Designing a minibinder against a bacterial DUF302 domain-containing protein

Target sequence: MLAGLFHWYSPYDVAQTARQLEDALKVQGFTIFTHFDHSRAAQEVGYQMLPTVVLVFGNPKGGTPLMLAAPTLAIDLPSKILIRQDKNLTVEVFFNTMAYLKERHHLINMDKEVIDFDQKVREIIRSSLRPHHRCV

Starting binder sequence: VKSFAEIAVEAIKKFIKKLDRKEGIRILRNAMAEIQEEIEGETDPKALERKFYEALLKVLRRLQKKYPNDEGIAESIAEVEALAAQ

Folding the sequences together gives this model.
């Protein structure tokens, strides 16, 4: 278990997982600022990397007060979700929690805001990755 | 010492090796997501371990009902039951 990361297995491939999480985040009012395709970047410099995408998302209304209270937090925002295929062909999702970033940047107060944010993102991801009952 | 993920993948792979590759991958990914859903939120190590084995066995037994003559599923169930009893 990695500190500061929530973790899930996805029933979908990396591309479909990314599309579903992006859509779900948008429905819940988040902005998708960009995504990085690390496996494509690796290929461009002569390496093979299994599919690996990072979604970069946030909401300035929530993020700005946090950065005003702890300015160094700007280096770690907006929030990020990692979606990757491993060598066993499983697809994993990791979320870099605001609770961890709060501790890293010594953000004083705003505990409820941080907890509510992480729980909201957790539920969005969990709902999007529910297994299909028609399959095993 | 194997992780829960390694135990689950190994158990499921004994069966899916005999399937079409795309179908096998789909079954593996759905099973891993199902097991994750069943253990989500559990923080007690003993309860987490118990829930993990229960969820894995639930998946394997459902596979066995669909493919009752598959020896790989039967082997996986026996091995997981032995691990759960330790």
């Amino acid at each position: 278990m990695l500190a500061g990361l929530f973790h899930w297995y996805s029933p979908y491939d990396v591309a479909q997982t990314a599309r579903q999480l992006e859509d779900a985040l948008k429905v819940q009012g988040f902005t998708i600022f960009t995504h990085f395709d690390h496996s494509r970047a690796a290929q461009e410099v002569g390496y093979q990397m299994l599919p690996t995408v990072v979604l970069v998302f946030g909401n300035p209304k929530g993020g700005t007060p946090l950065m005003l209270a702890a300015p160094t937090l700007a280096i770690d925002l907006p929030s990020k979700i990692l979606i990757r295929q491993d060598k066993n062909l499983t697809v994993e999702v990791f979320f870099n929690t605001m609770a961890y970033l709060k501790e890293r940047h010594h953000l004083i107060n705003m505990d409820k805001e941080v907890i509510d944010f992480d729980q909201k993102v957790r539920e969005i991801i969990r709902s999007s990755l529910r297994p299909h009952h028609r399959c095993v | 010492v194997k992780s829960f993920a390694e135990i689950a993948v190994e158990a499921i792979k004994k069966f899916i090796k005999k399937l079409d590759r795309k179908e096998g991958i789909r079954i593996l990914r759905n099973a891993m997501a199902e097991i994750q859903e069943e253990i989500e939120g559990e923080t007690d190590p003993k309860a987490l371990e118990r829930k993990f084995y229960e969820a894995l066995l639930k998946v394997l037994r459902r596979l066995q009902k669909k493919y009752p003559n598959d020896e790989g599923i039967a082997e996986s169930i026996a091995e997981v039951e032995a691990l759960a009893a330790q």

Every structure and outcome here is a model's prediction, and none comes from an experiment.

1. Does swapping the binder's Ile27 to Glu and Arg62 to Ile improve binding, or is it a liability? Result: A large predicted liability against the starting baseline, with no reliable placement on the target. Ile27 in helix 2 and Arg62 in helix 3 both touch the target's Val136, and Arg62 hydrogen-bonds to its backbone. Glutamate probably suits that greasy neighbor poorly, and isoleucine cannot supply the bond.

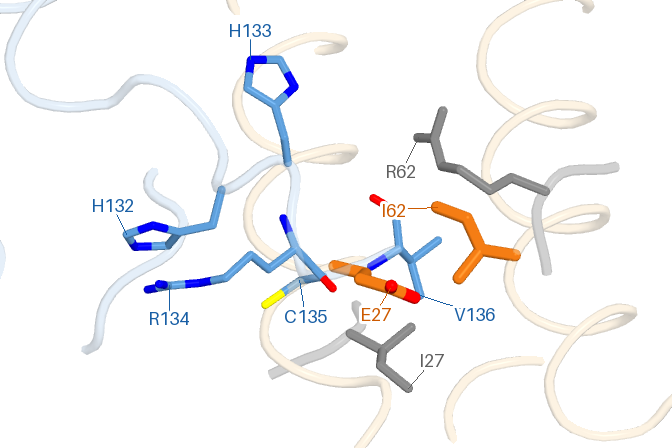
Arg62 to Ile and Ile27 to Glu overlaid on the baseline pose near target Val136, with old side chains gray, new ones orange and target residues blue. Only one of the repeated predictions is pictured each time, with dashes for its possible hydrogen bonds; only those that persist from model to model count as bonds in the text.

2. Were the binder to carry Arg21 to His and Arg29 to Glu, how would it fare? Result: Likely far worse than the baseline, with no convincing complex. In helix 2, Arg21 only grazes target Leu89, but Arg29 lies against target Pro11, Asp13 and Val91 and hydrogen-bonds to Gln85 and the Leu89 backbone. A negative charge beside Asp13 is the likelier problem.

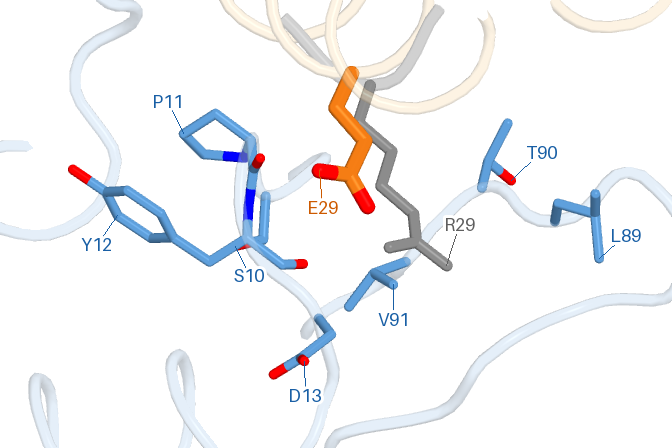
Arg29 to Glu overlaid on the baseline pose near target Pro11, Asp13 and Val91.

3. Would you keep or drop a design with Ala33 to Ser and Arg62 to Met? Result: Drop it; predicted binding suffers. Serine, in helix 2, keeps alanine's contact with target Pro11 and adds a hydrogen bond to the Tyr9 backbone. Methionine, however, forfeits the bond to target Val136, and binder Asn30 loses its bond to target His132. The losses may outweigh the gain.

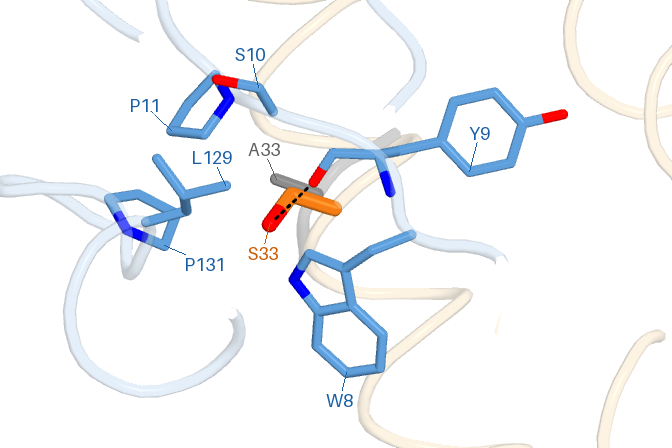
Ala33 to Ser near target Tyr9 and Pro11.

4. Is there any binding penalty from Arg26 to Met, Glu37 to Gln and Lys66 to Ile? Result: Yes, a large predicted penalty, and the binder's placement becomes uncertain. In the baseline, Arg26 touches target Cys135 and Lys66, in helix 3, skims the same loop. Glu37, in helix 2, forms a salt bridge with target Arg130 that neutral glutamine cannot, although any of the swaps could be responsible.

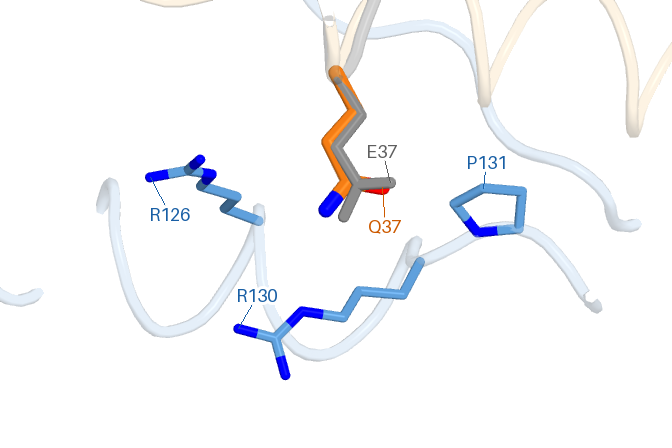
Glu37 to Gln overlaid on the baseline pose near target Arg126 and Arg130.

5. With Asp20 to Pro, Asn30 to Phe and Glu37 to Tyr, which way does binding move? Result: Upward in the prediction, so this design becomes the baseline. Phe30 gives up asparagine's bond to the target's His132 backbone and rests against Pro11 and Pro131, whose rings make good aromatic partners. Tyr37 trades the salt bridge for packing and hydrogen bonds with target Arg126 and Arg130. Loop position 20 stays off the interface. The ring contacts plausibly help, but no swap is tested alone.

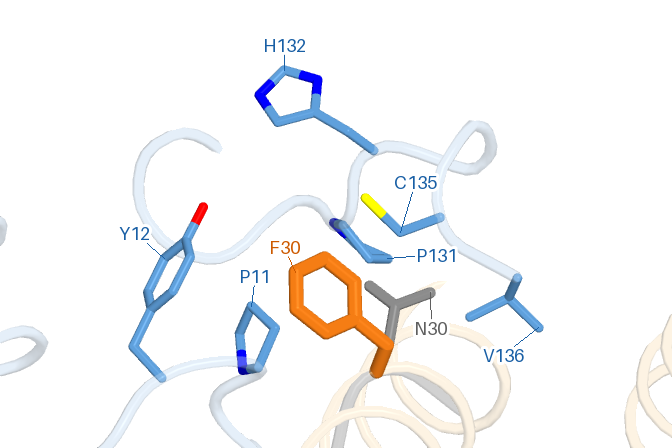
Asn30 to Phe near target Pro11 and Pro131.

6. Is binding impaired by Ala33 to Val and Leu63 to Ala? Result: Not at all; predicted binding is enhanced, and both swaps enter the baseline. Valine keeps alanine's contacts with target Ser10, Pro11 and Pro131 and also reaches Tyr9. In helix 3, Ala63 largely withdraws from target Val136, which binder Ile27 now meets. The surfaces may fit together better, even though binder Tyr37 loses side-chain hydrogen bonds to the target's arginines.

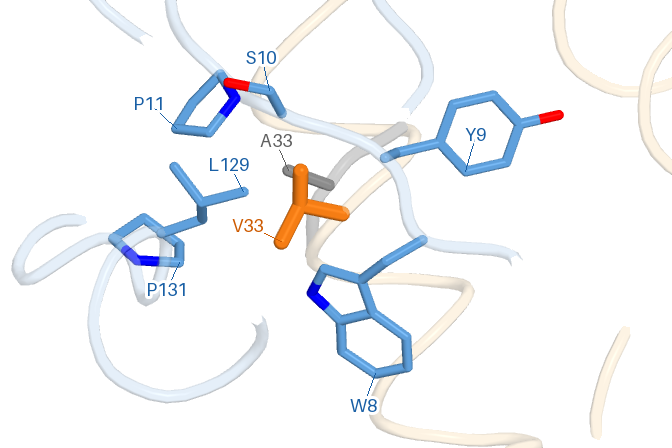
Ala33 to Val near target Tyr9, Ser10 and Pro11.

7. Do Phe30 to Gln, Val33 to Ala and Tyr37 to Glu improve binding, or are they a liability? Result: They are a predicted liability. Gln30 only brushes the target prolines that phenylalanine covered, and Ala33 lets go of target Tyr9 and Ser10. Glu37 forms salt bridges with target Arg126 and Arg130, but these apparently cannot offset the lost nonpolar contact.

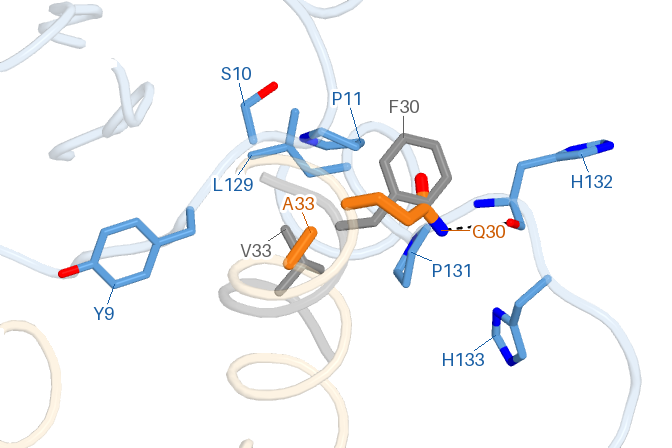
Val33 to Ala and Phe30 to Gln near target Pro11 and Pro131.

8. How would a binder carrying Val33 to Ala, Tyr37 to Glu, Ala47 to Glu and Tyr67 to Phe fare? Result: Likely on par with the baseline, which stays. Ala33 and Glu37 behave as in design 7, while positions 47 (helix 3) and 67 (a loop) have no lasting target contact. Phe30 is retained here, which suggests that its loss hurt design 7 and that the target's arginines accept either glutamate or tyrosine.

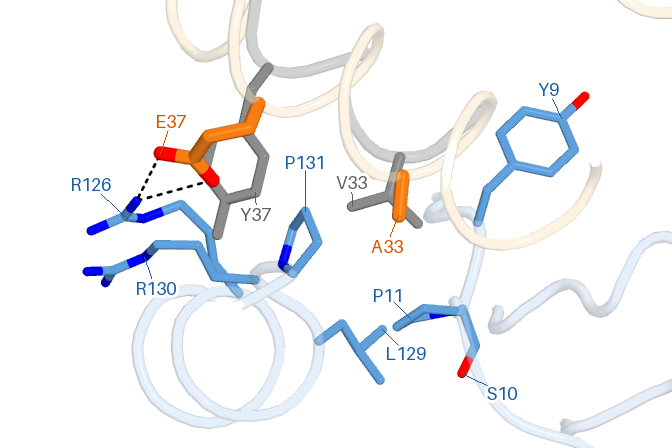
Val33 to Ala and Tyr37 to Glu near target Pro11, Arg126 and Arg130.

9. Would you keep or drop Arg29 to Met, Gln36 to Tyr and Glu40 to Leu? Result: Drop them; predicted binding suffers badly, and no dependable pose emerges. In the baseline, Arg29 bonds to the target's Leu89 backbone, Gln36 in helix 2 bonds to the backbone of target His7 and Tyr9, and loop residue Glu40 pairs with target Arg126. Methionine and leucine cannot replace those polar links, and tyrosine may be too bulky for glutamine's place.

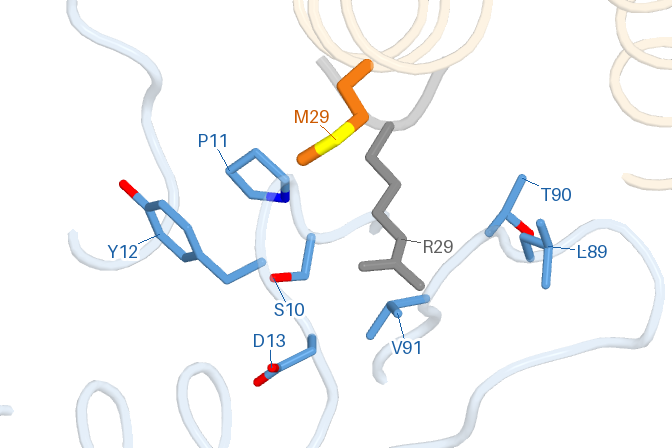
Arg29 to Met overlaid on the baseline pose near target Pro11, Leu89 and Val91.

10. Is there a penalty for Phe30 to Leu, Glu34 to Met, Glu40 to Thr and Arg62 to Glu? Result: Yes, a large predicted one, leaving the pose in doubt. Glu34, in helix 2, has little target contact to lose. Glu62 might seem a better neighbor than arginine for target Arg134, but it cannot donate the bond to Val136. The ring against the target's prolines and Glu40's salt bridge also go, so the cause cannot be singled out.

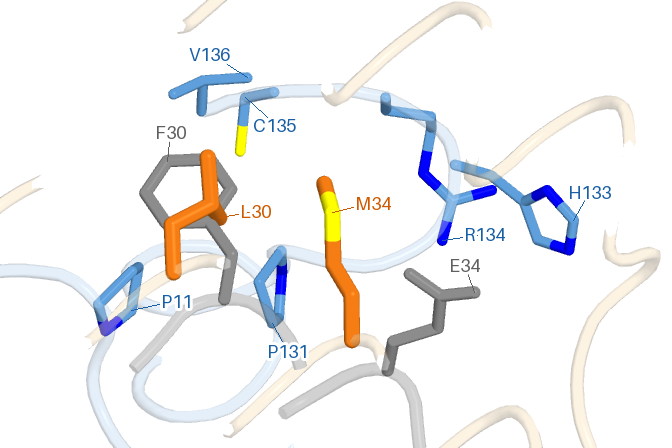
Phe30 to Leu and Glu34 to Met near target Pro131, Arg134 and Cys135.

11. Which way does binding move with Arg21 to Gln, Arg29 to Tyr and Arg62 to Met? Result: Sharply downward in the prediction. Position 21 stays peripheral, and Met62 touches target Val136 without bonding to it. The binder shifts, with Tyr29 leaving target Leu89 and Val91 to reach Tyr9, Pro131 and the Leu129 backbone, while Phe30 comes off target Pro11. Arg29 may be what holds helix 2 in register.

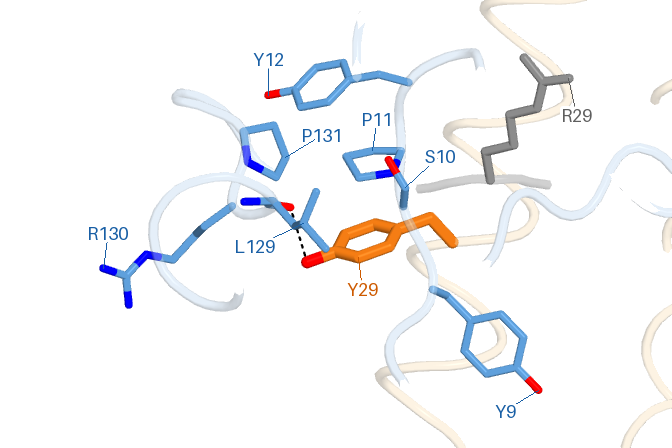
Arg29 to Tyr near target Tyr9, Leu129 and Pro131.

12. Is binding impaired by Arg21 to Glu, Ile27 to Thr, Leu28 to Ile and Arg29 to Ala? Result: Yes, severely, according to the prediction. Glu21 remains marginal and Ile28 preserves the contact with target Thr90, but Thr27 loses target Cys135 and Val136. Ala29 cannot make arginine's bond to target Leu89, and the binder again shifts, consistent with a lost anchor.

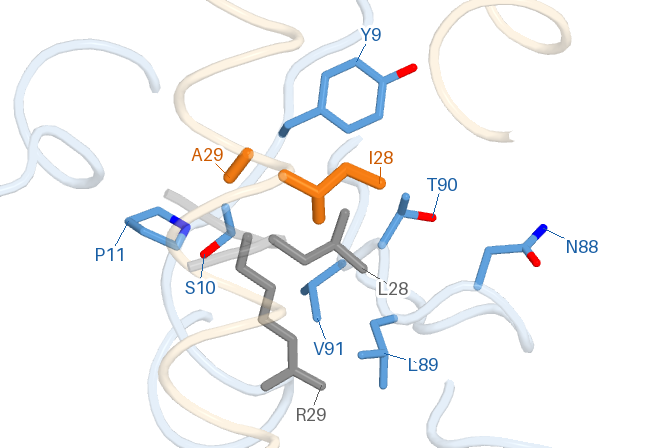
Arg29 to Ala and Leu28 to Ile near target Pro11, Leu89 and Thr90.

13. Do Val9 to Arg, Phe30 to Ser, Met32 to Phe and Tyr37 to Lys help binding, or are they a liability? Result: A large predicted liability, with no trustworthy complex. Val9, in helix 1, touches target Asn88 and Met32 touches target Tyr9, so larger replacements could crowd them. Serine removes the ring at position 30, and Lys37 would bring positive charge to the target's arginines. Any of these might contribute.

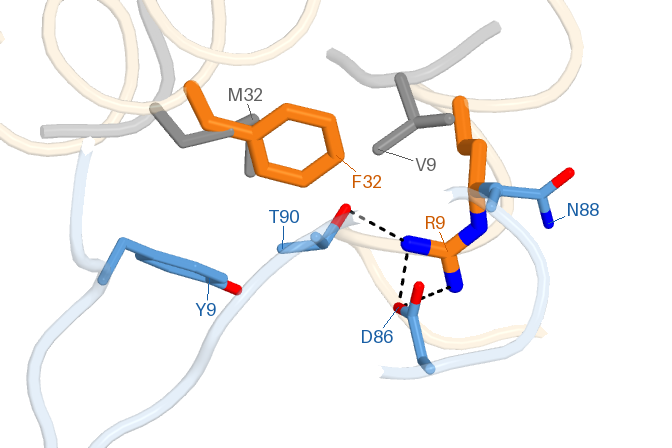
Val9 to Arg and Met32 to Phe near target Asn88 and Tyr9.

14. Were the binder to carry Val1 to Gly, Phe4 to His, Ala5 to Pro and Val33 to Ala, how would it fare? Result: Likely better than the baseline, which it replaces. Positions 1 and 4 stay off the interface, while Pro5 in helix 1 settles against target Tyr9, which alanine only grazed. Ala33 releases target Tyr9 and Ser10, and binder Phe30 gains target Tyr12. Pro5 may cover for the lost valine contact, though the swaps cannot be separated.

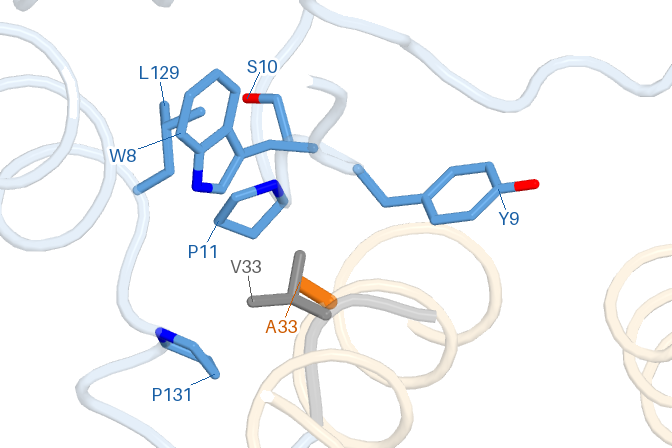
Val33 to Ala near target Tyr9, Pro11 and Pro131.

15. Would you keep or drop Arg26 to Trp together with Ala33 to Val? Result: Drop them; predicted binding suffers greatly. Arg26, in helix 2, skims target His133 to Cys135, whereas tryptophan finds no lasting partner. Val33 regains target Tyr9 and Ser10, but binder Phe30 loses target Tyr12. Valine was acceptable earlier, so suspicion leans toward tryptophan, though the contacts do not explain so large a drop.

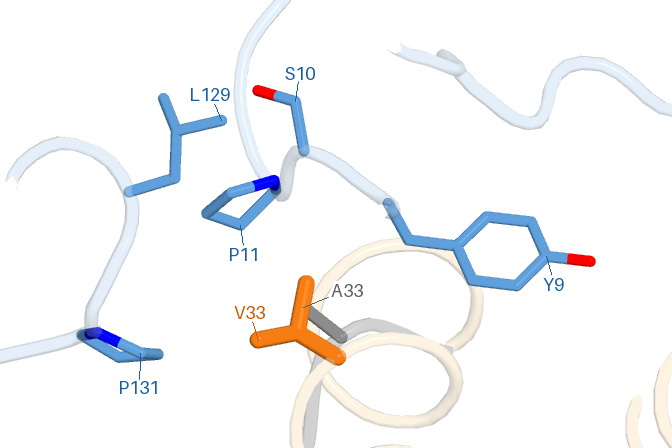
Ala33 to Val near target Tyr9, Ser10 and Pro11.

16. Is there any penalty from Lys13 to Tyr, Arg29 to His and Gln36 to Asn? Result: Yes, a large predicted penalty, and the binder has no assured placement. Lys13, in helix 1, hydrogen-bonds to target Asn88, which tyrosine may not reproduce. Histidine and asparagine are shorter than the residues they replace and may fall short of the target's strands, at Gln85 and Leu89 for position 29 and at His7 and Tyr9 for position 36.

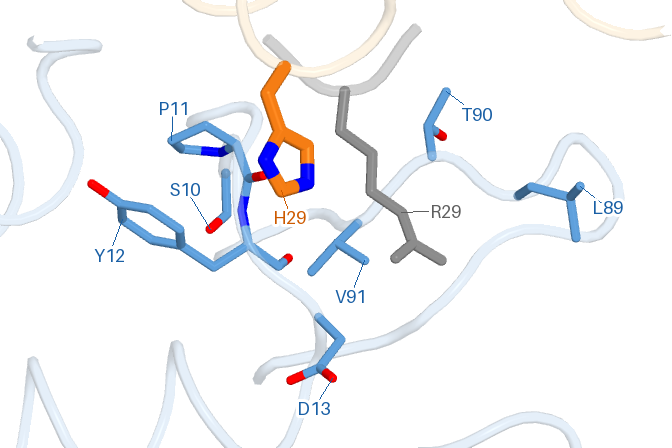
Arg29 to His overlaid on the baseline pose near target Asp13, Leu89 and Val91.

The best overall is design 14, predicted to bind far better than the start, with a confidently modelled interface. It carries forward Gly1, His4, Pro5, Pro20, Phe30, Tyr37 and Ala63, with position 33 back at alanine.

Final binder sequence: GKSHPEIAVEAIKKFIKKLPRKEGIRILRFAMAEIQYEIEGETDPKALERKFYEALLKVLRRAQKKYPNDEGIAESIAEVEALAAQ

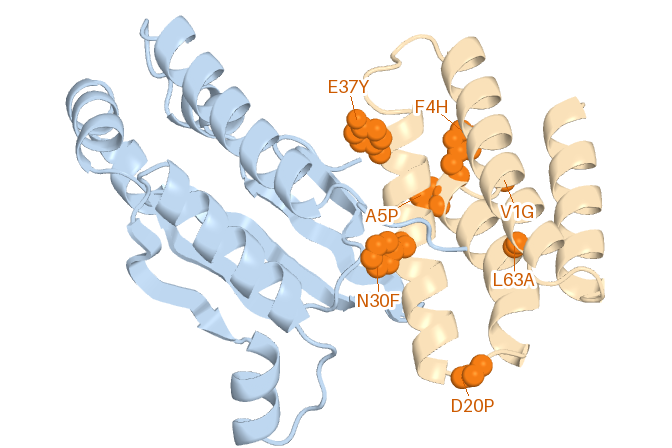
The final complex, with the target pale blue, the binder pale orange and side chains that differ from the start as orange spheres.

What does this target want from a binder? The predictions favor an interface built on helix 2, with arginine at 29 reaching target Asp13, Gln85 and Leu89, an aromatic ring at 30 against target Pro11 and Pro131, and glutamine at 36 bonding to the His7 to Tyr9 strand. Position 33 suits alanine or valine, depending on the accompanying swaps. The target's Arg126 and Arg130 suit tyrosine or glutamate at 37, backed by Glu40. At the edges, the favored design has Pro5 against target Tyr9, Lys13 bonding to Asn88, and Ile27, Arg62 and a small Ala63 around Cys135 and Val136.

Because the swaps came in groups, these preferences are inferences. The predictions argue most consistently against replacing Arg29, Arg62 or Phe30, and also against polar residues at 27, tryptophan at 26 and positive charge at 37.